Designing a minibinder against a Lactococcus DUF4176 protein

The target is a DUF4176 domain-containing protein from Lactococcus, and the sequence used may represent just one domain of it.

Target sequence: MSKQLTPLPVGSVVKVTGSDQEFVIISQMPVTEINGQQGYFEFGAATLPMGLVSQEIIFFNSEDIDQIVYLGYIDVQFQEFANQYEDLSATVQYKKLKITTVDNHQEARSEVFGF

Starting binder, 71 residues: ETTEAPYRDPKGRRFVVRLDLDGEEEPKVTLIALDADDDEDDDEETRRFKEQIMNLGRRIGRLALRARRRQ

Folding the sequences together gives this model.
């Protein structure tokens, strides 16, 4: 019925719809603002190979992932986060946002990380 | 097609979580121990975390299979 929420560990490398670039996931459930509406995405990521050097952070959800290129490190803390993921998303006071095709993924920047 | 990730359990023991994505319907998930074989003595908490990593591996594998089908 609903879209499946699937957490991926930080350090995972993915390809996202509309781009040939590889992105490394660096944030879980970032809060941002698009078109005046505050909300969250499941992931925030940086462009490889340089990472977060230009403050270009893209945001996307699991349904936007076209390929998992590399699966990142899984430890107990990530495992516990993943087990509580649905509960955490239900307590977030923001709606889940969806990306648009305009400026694919690279315009969903925000100050969520304090960068 | 296979994908692997490192994993450490609550006691710091090392594993590899392997996702086999050769099928179309369900991923095959294997937890491979890299350290000593004293997991026969796993307490209930350790067993629960192992079950949780297997479930997480299945969720991640399903995401990968769905993404492949969209292409």

The site centers on the target's stretch from Ser62 to Glu86, which includes strand, loop and helical segments, together with a loop running from Gln4 to Leu8. The binder faces it with its first strand, its first helix and adjoining loops.

All structures here are computed, and each change in binding is a structure prediction model's assessment of the interface, not a measurement. Every mutant is made from and compared with the parent, the best design so far. Mutations always refer to the binder.

1. What does Q52T do in the binder's helix? Predicted binding is weaker. Gln52 rests against the target's Asn83 and hydrogen-bonds to it, whereas the mutant cannot be placed reliably on the target. Threonine may be too short for this role, and its branched side chain is less suited to a helix.

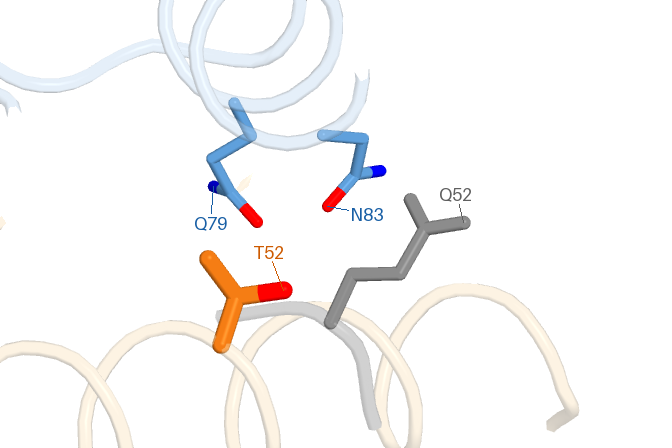
Q52T near target Gln79 and Asn83, with the old side chain in gray, the new one in orange and target residues in blue. Dashes in these pictures mark polar contacts in a single prediction; the description keeps to bonds found in a majority of the models.

2. How does R8V, in the first strand, compare with the parent? Predicted binding is essentially unchanged, and the parent stays. Like arginine, valine lies against the target's Tyr73 and keeps a backbone hydrogen bond to Ile74, so the positive charge appears dispensable.

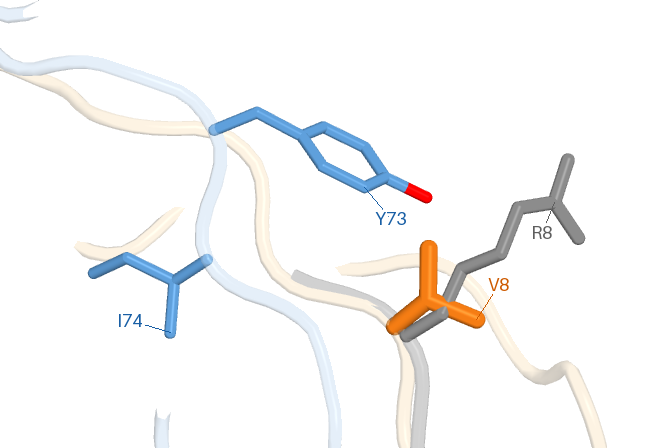
R8V beside target Tyr73 and Ile74.

3. What follows from L63Q in the helix? The mutant is predicted to bind more weakly. Leu63 nestles among the target's Thr6, Ser62 and Ile68, but with glutamine the model finds no dependable arrangement. A polar amide is probably a poor substitute for hydrocarbon here.

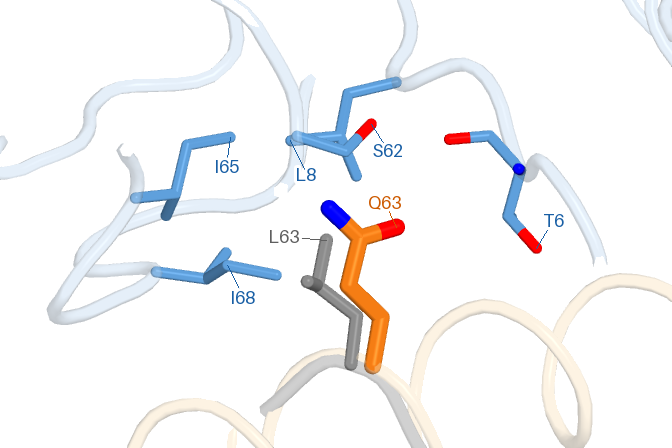
L63Q with target Thr6, Leu8, Ser62, Ile65 and Ile68.

4. What about R66L, a turn further along? Predicted binding stays level, so the mutation is not kept. Arg66 only grazes the target's Gln4 and Thr6, and leucine makes no lasting contact. The position seems peripheral.

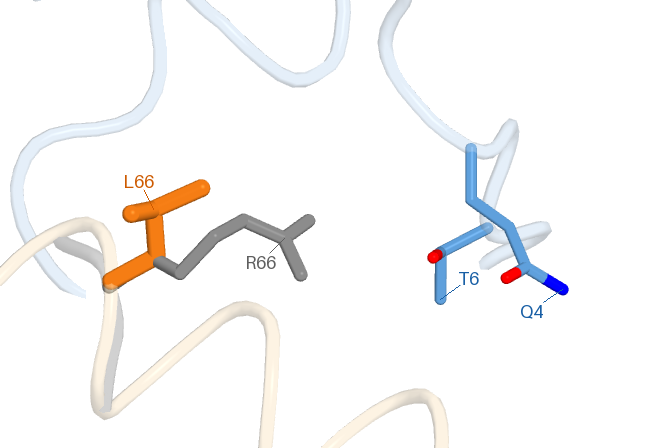
R66L near target Gln4 and Thr6.

5. How does T3I fare at the start of the strand? Predicted binding is stronger, and this mutant becomes the parent. Thr3 hardly reaches the target's Leu71, while isoleucine settles against both Leu71 and Ile68. It retains the branching that suits a strand and likely helps by covering more nonpolar surface.

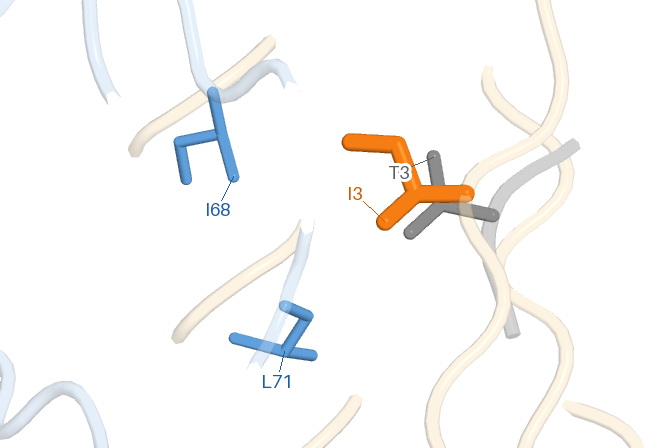
T3I beside target Ile68 and Leu71.

6. What happens with L56W, in the middle of the helix? Binding is predicted to weaken. Leu56 contacts the target's Phe78; tryptophan also reaches Pro9, Leu71 and Ile74 and hydrogen-bonds to the Pro7 backbone. However, binder Tyr7 and Phe49 lose their hydrogen bonds to target Gln79. The bulky ring may gain its contacts at its neighbors' expense.

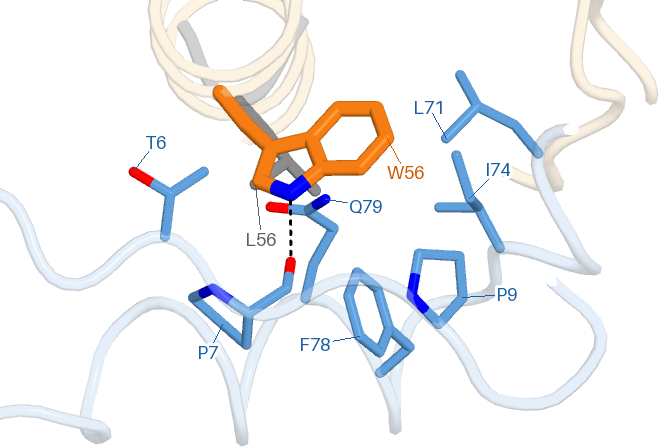
L56W with target residues including Pro7, Pro9, Leu71, Ile74 and Phe78.

7. What is the joint effect of I60V and R70K, both in the helix? The pair gives weaker predicted binding. Valine keeps Ile60's contacts with the target's Leu8 and Leu71 but loses Thr6. Lysine preserves Arg70's hydrogen bonds to the backbone of target Glu63 and Ile65 and adds a salt bridge to Asp66. Elsewhere, binder Arg8 loses its backbone bond to Ile74. Reduced packing at position 60 is a plausible cause, but the two effects cannot be separated.

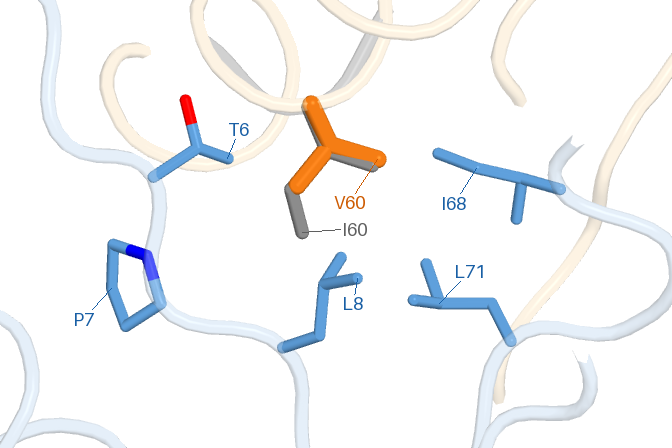
I60V with target Thr6, Pro7, Leu8, Ile68 and Leu71.

8. How does the strand respond to Y7M? Predicted binding weakens. Tyr7 touches the target's Ile74 and Gln79 and hydrogen-bonds to the latter; methionine retains only Ile74. Binder Pro6 and Arg8 also come away from target Tyr73. The cost may lie in this wider loosening of the strand, which flexible methionine might support poorly.

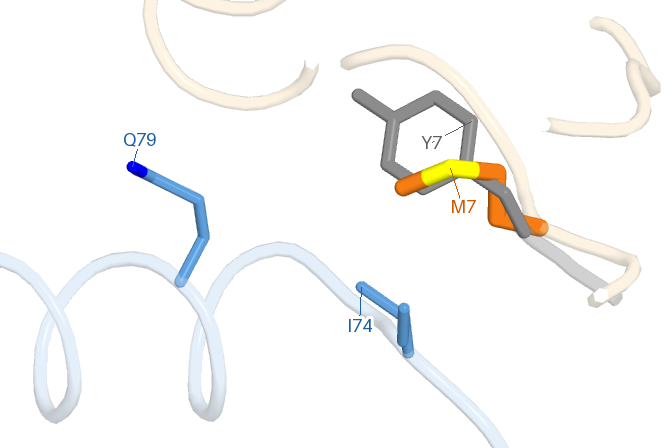
Y7M beside target Ile74 and Gln79.

9. What does R8G do at the next strand position? The model predicts weaker binding. The parent's Arg8 packs against and hydrogen-bonds to the target's Tyr73, and pairs with the Ile74 backbone. Glycine merely brushes Ile74, Asp75 and Val76. Since valine was tolerated, the position probably needs a side chain that covers Tyr73 and steadies the strand.

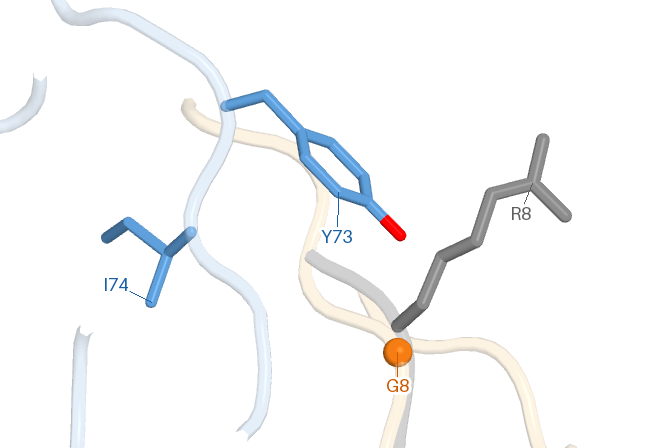
R8G beside target Tyr73 and Ile74.

10. Where does R70M, at the helix's end, leave the design? Its predicted binding is weaker. Arg70 donates hydrogen bonds to the backbone of target Glu63 and Ile65, which methionine's side chain cannot do. Met70 has no persistent partner, and binder Ile60 loses target Thr6. A donor seems useful here.

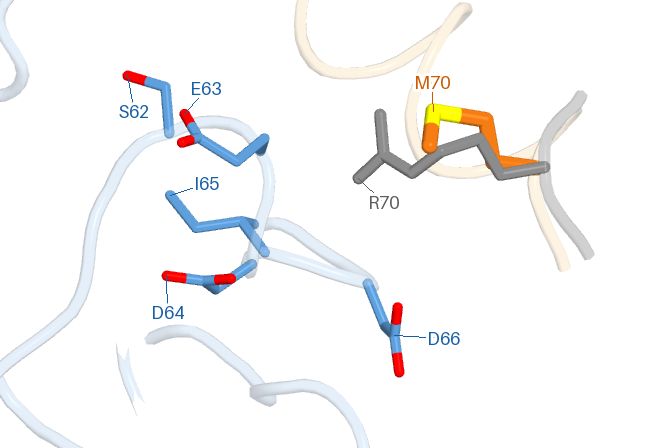
R70M alongside target residues Ser62 through Asp66.

11. What comes of I53V in the helix? Predicted binding is much stronger, making this the new parent. Both side chains touch the target's Ile74. The gains are next door, where binder Gln52 now packs against target Gln79 and hydrogen-bonds to its side chain and backbone, although binder Leu63 loses target Leu8. Removing one carbon may let the helix sit more snugly by Gln79.

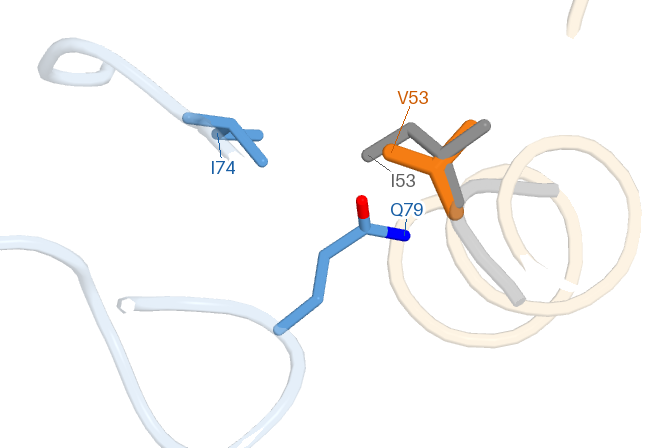
I53V near target Ile74 and Gln79.

12. How does the helix mutant I60D compare? Its predicted binding is far weaker. Ile60 sits against the target's Thr6, Leu8 and Leu71, and the aspartate mutant has no reliably modelled binding position. Burying a charge in this largely nonpolar patch would be costly.

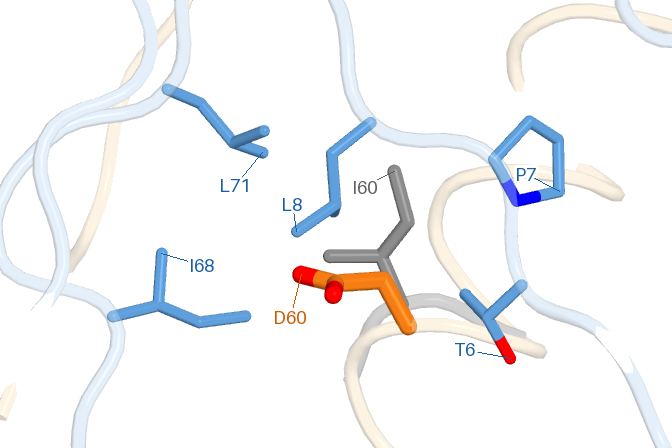
I60D laid onto the earlier design's pose, with target Thr6, Pro7, Leu8, Ile68 and Leu71.

13. What does P10W do in the loop after the strand? Predicted binding weakens sharply. Pro10 rests on the target's Val76, which tryptophan scarcely touches despite its size. Binder Tyr7 and Gln52 lose some interactions with target Gln79, and binder Phe49 leaves Glu80. Proline's compact, rigid ring may shape the loop to fit.

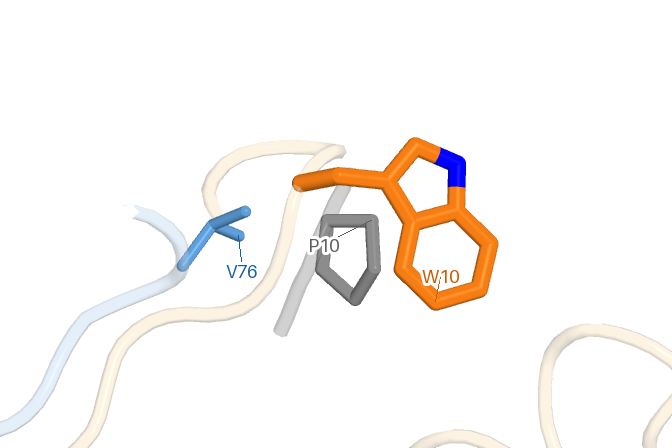
P10W near target Val76.

14. What results from combining I60R and R66S in the helix? The prediction is for much weaker binding. Ile60's packing on the target's Thr6, Leu8 and Leu71 and Arg66's glancing contact with Gln4 give way to a complex too uncertain to interpret. Earlier mutants make a charge at position 60 the likelier cause, though neither mutation is tested alone.

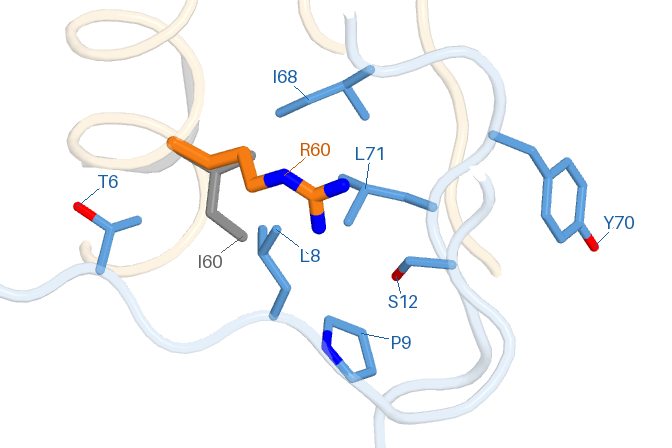
I60R laid onto the earlier design's pose, with target residues including Thr6, Leu8, Ile68 and Leu71.

15. How does R59G, also in the helix, turn out? It yields weaker predicted binding. Arg59 hydrogen-bonds to the backbone of target Leu5, while glycine only skims Thr6. Binder Arg8 and Phe49 also lose hydrogen bonds, to target Ile74 and Gln79 respectively. Both the missing anchor and glycine's tendency to loosen helices could contribute.

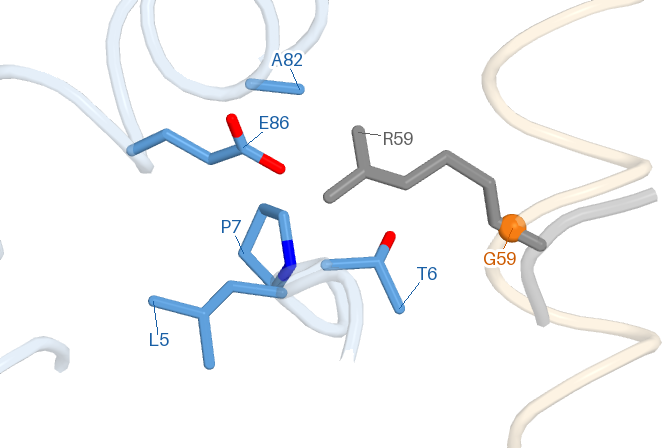
R59G with target Leu5, Thr6, Pro7, Ala82 and Glu86.

16. What is the effect of L56Y in mid-helix? Predicted binding is far weaker. Tyrosine keeps leucine's contacts with the target's Pro7 and Phe78, adding Ile74 and a hydrogen bond to the Pro7 backbone. Yet binder Tyr7 loses target Gln79, as it did with tryptophan, and binder Ile3 loses Leu71. Large aromatic rings here seem to disturb the strand's fit.

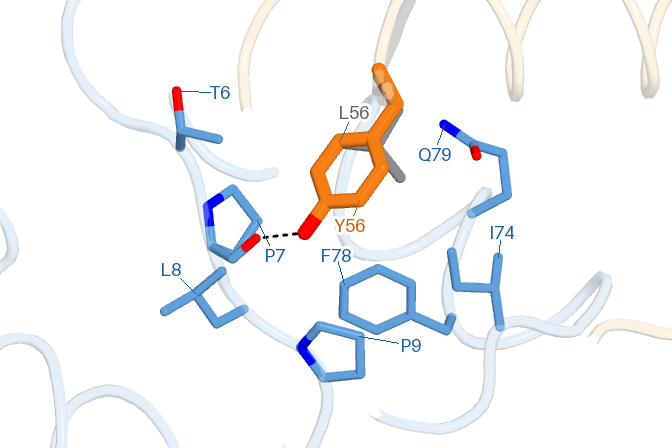
L56Y with target residues including Pro7, Ile74, Phe78 and Gln79.

17. What do A5G and Y7V do together in the strand? Predicted binding is stronger, and both pass into the new parent. Glycine largely gives up Ala5's contact with the target's Leu71, and valine keeps Ile74 but loses Tyr7's interactions with Gln79. Binder Phe49 and Gln52 each lose a hydrogen bond to Gln79 too. In exchange, binder Glu4 pairs with the backbone of target Leu71, while binder Ile3 and Pro6 reach Tyr70. The strand may lie more closely along the target, though neither mutation can be credited alone. Because valine, like methionine, gives up Gln79, that contact appears nonessential.

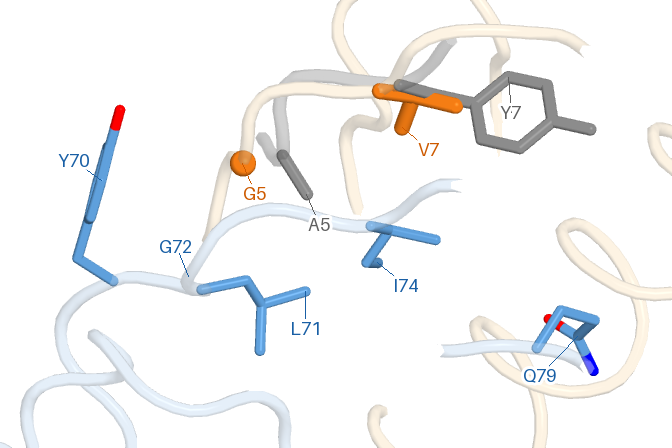
Y7V and A5G with target Tyr70, Leu71, Gly72, Ile74 and Gln79.

18. How does F49L fare in the helix? Binding is predicted to be weaker. Phe49 spans the target's Asp75, Val76 and Gln79. Leucine misses Asp75, and binder Gln52 stops packing against Gln79. The broader aromatic ring probably covers this surface better.

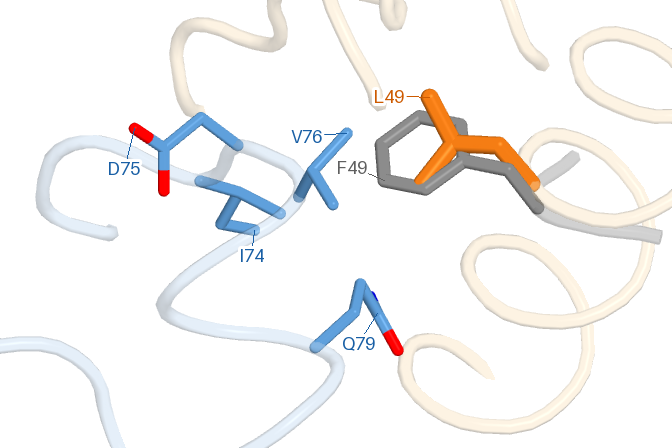
F49L with target Ile74, Asp75, Val76 and Gln79.

The best design overall is mutant 17, carrying T3I, A5G, Y7V and I53V. Its interface is confidently modelled, and its predicted binding is much stronger than the starting binder's.

Final sequence: ETIEGPVRDPKGRRFVVRLDLDGEEEPKVTLIALDADDDEDDDEETRRFKEQVMNLGRRIGRLALRARRRQ

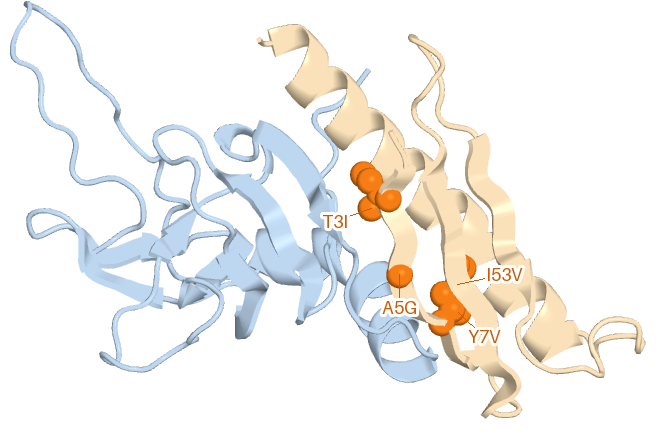
The final complex, with the target in pale blue, the binder in pale orange and side chains that differ from the start as orange spheres.

The predictions favor a binder strand that pairs with the target's backbone, through binder Glu4 to Leu71 and binder Arg8 to Ile74. They favor isoleucine at position 3 against target Ile68, Tyr70 and Leu71, and Gly5 with Val7 as a pair. Position 8 accepts arginine or valine beside target Tyr73, and compact Pro10 suits target Val76.

Along the binder's helix, the preferred nonpolar residues are closely sized: aromatic Phe49, small Val53, Leu56 against target Pro7 and Phe78, Ile60 against Leu8 and Leu71, and Leu63 against Ile68. Long polar side chains complete the interface, with binder Gln52 beside target Gln79 and binder Arg59 reaching the Leu5 backbone and Glu86. Arginine is preferred to methionine at position 70, although its contacts do not persist in the final model, and position 66 appears tolerant.

The predictions argue against charge at binder position 60, glutamine at 63, threonine at 52, methionine at 7, glycine at 8 or 59, and large aromatics at 10 or 56. Extra contacts at one position are favored only when the rest of the interface still fits.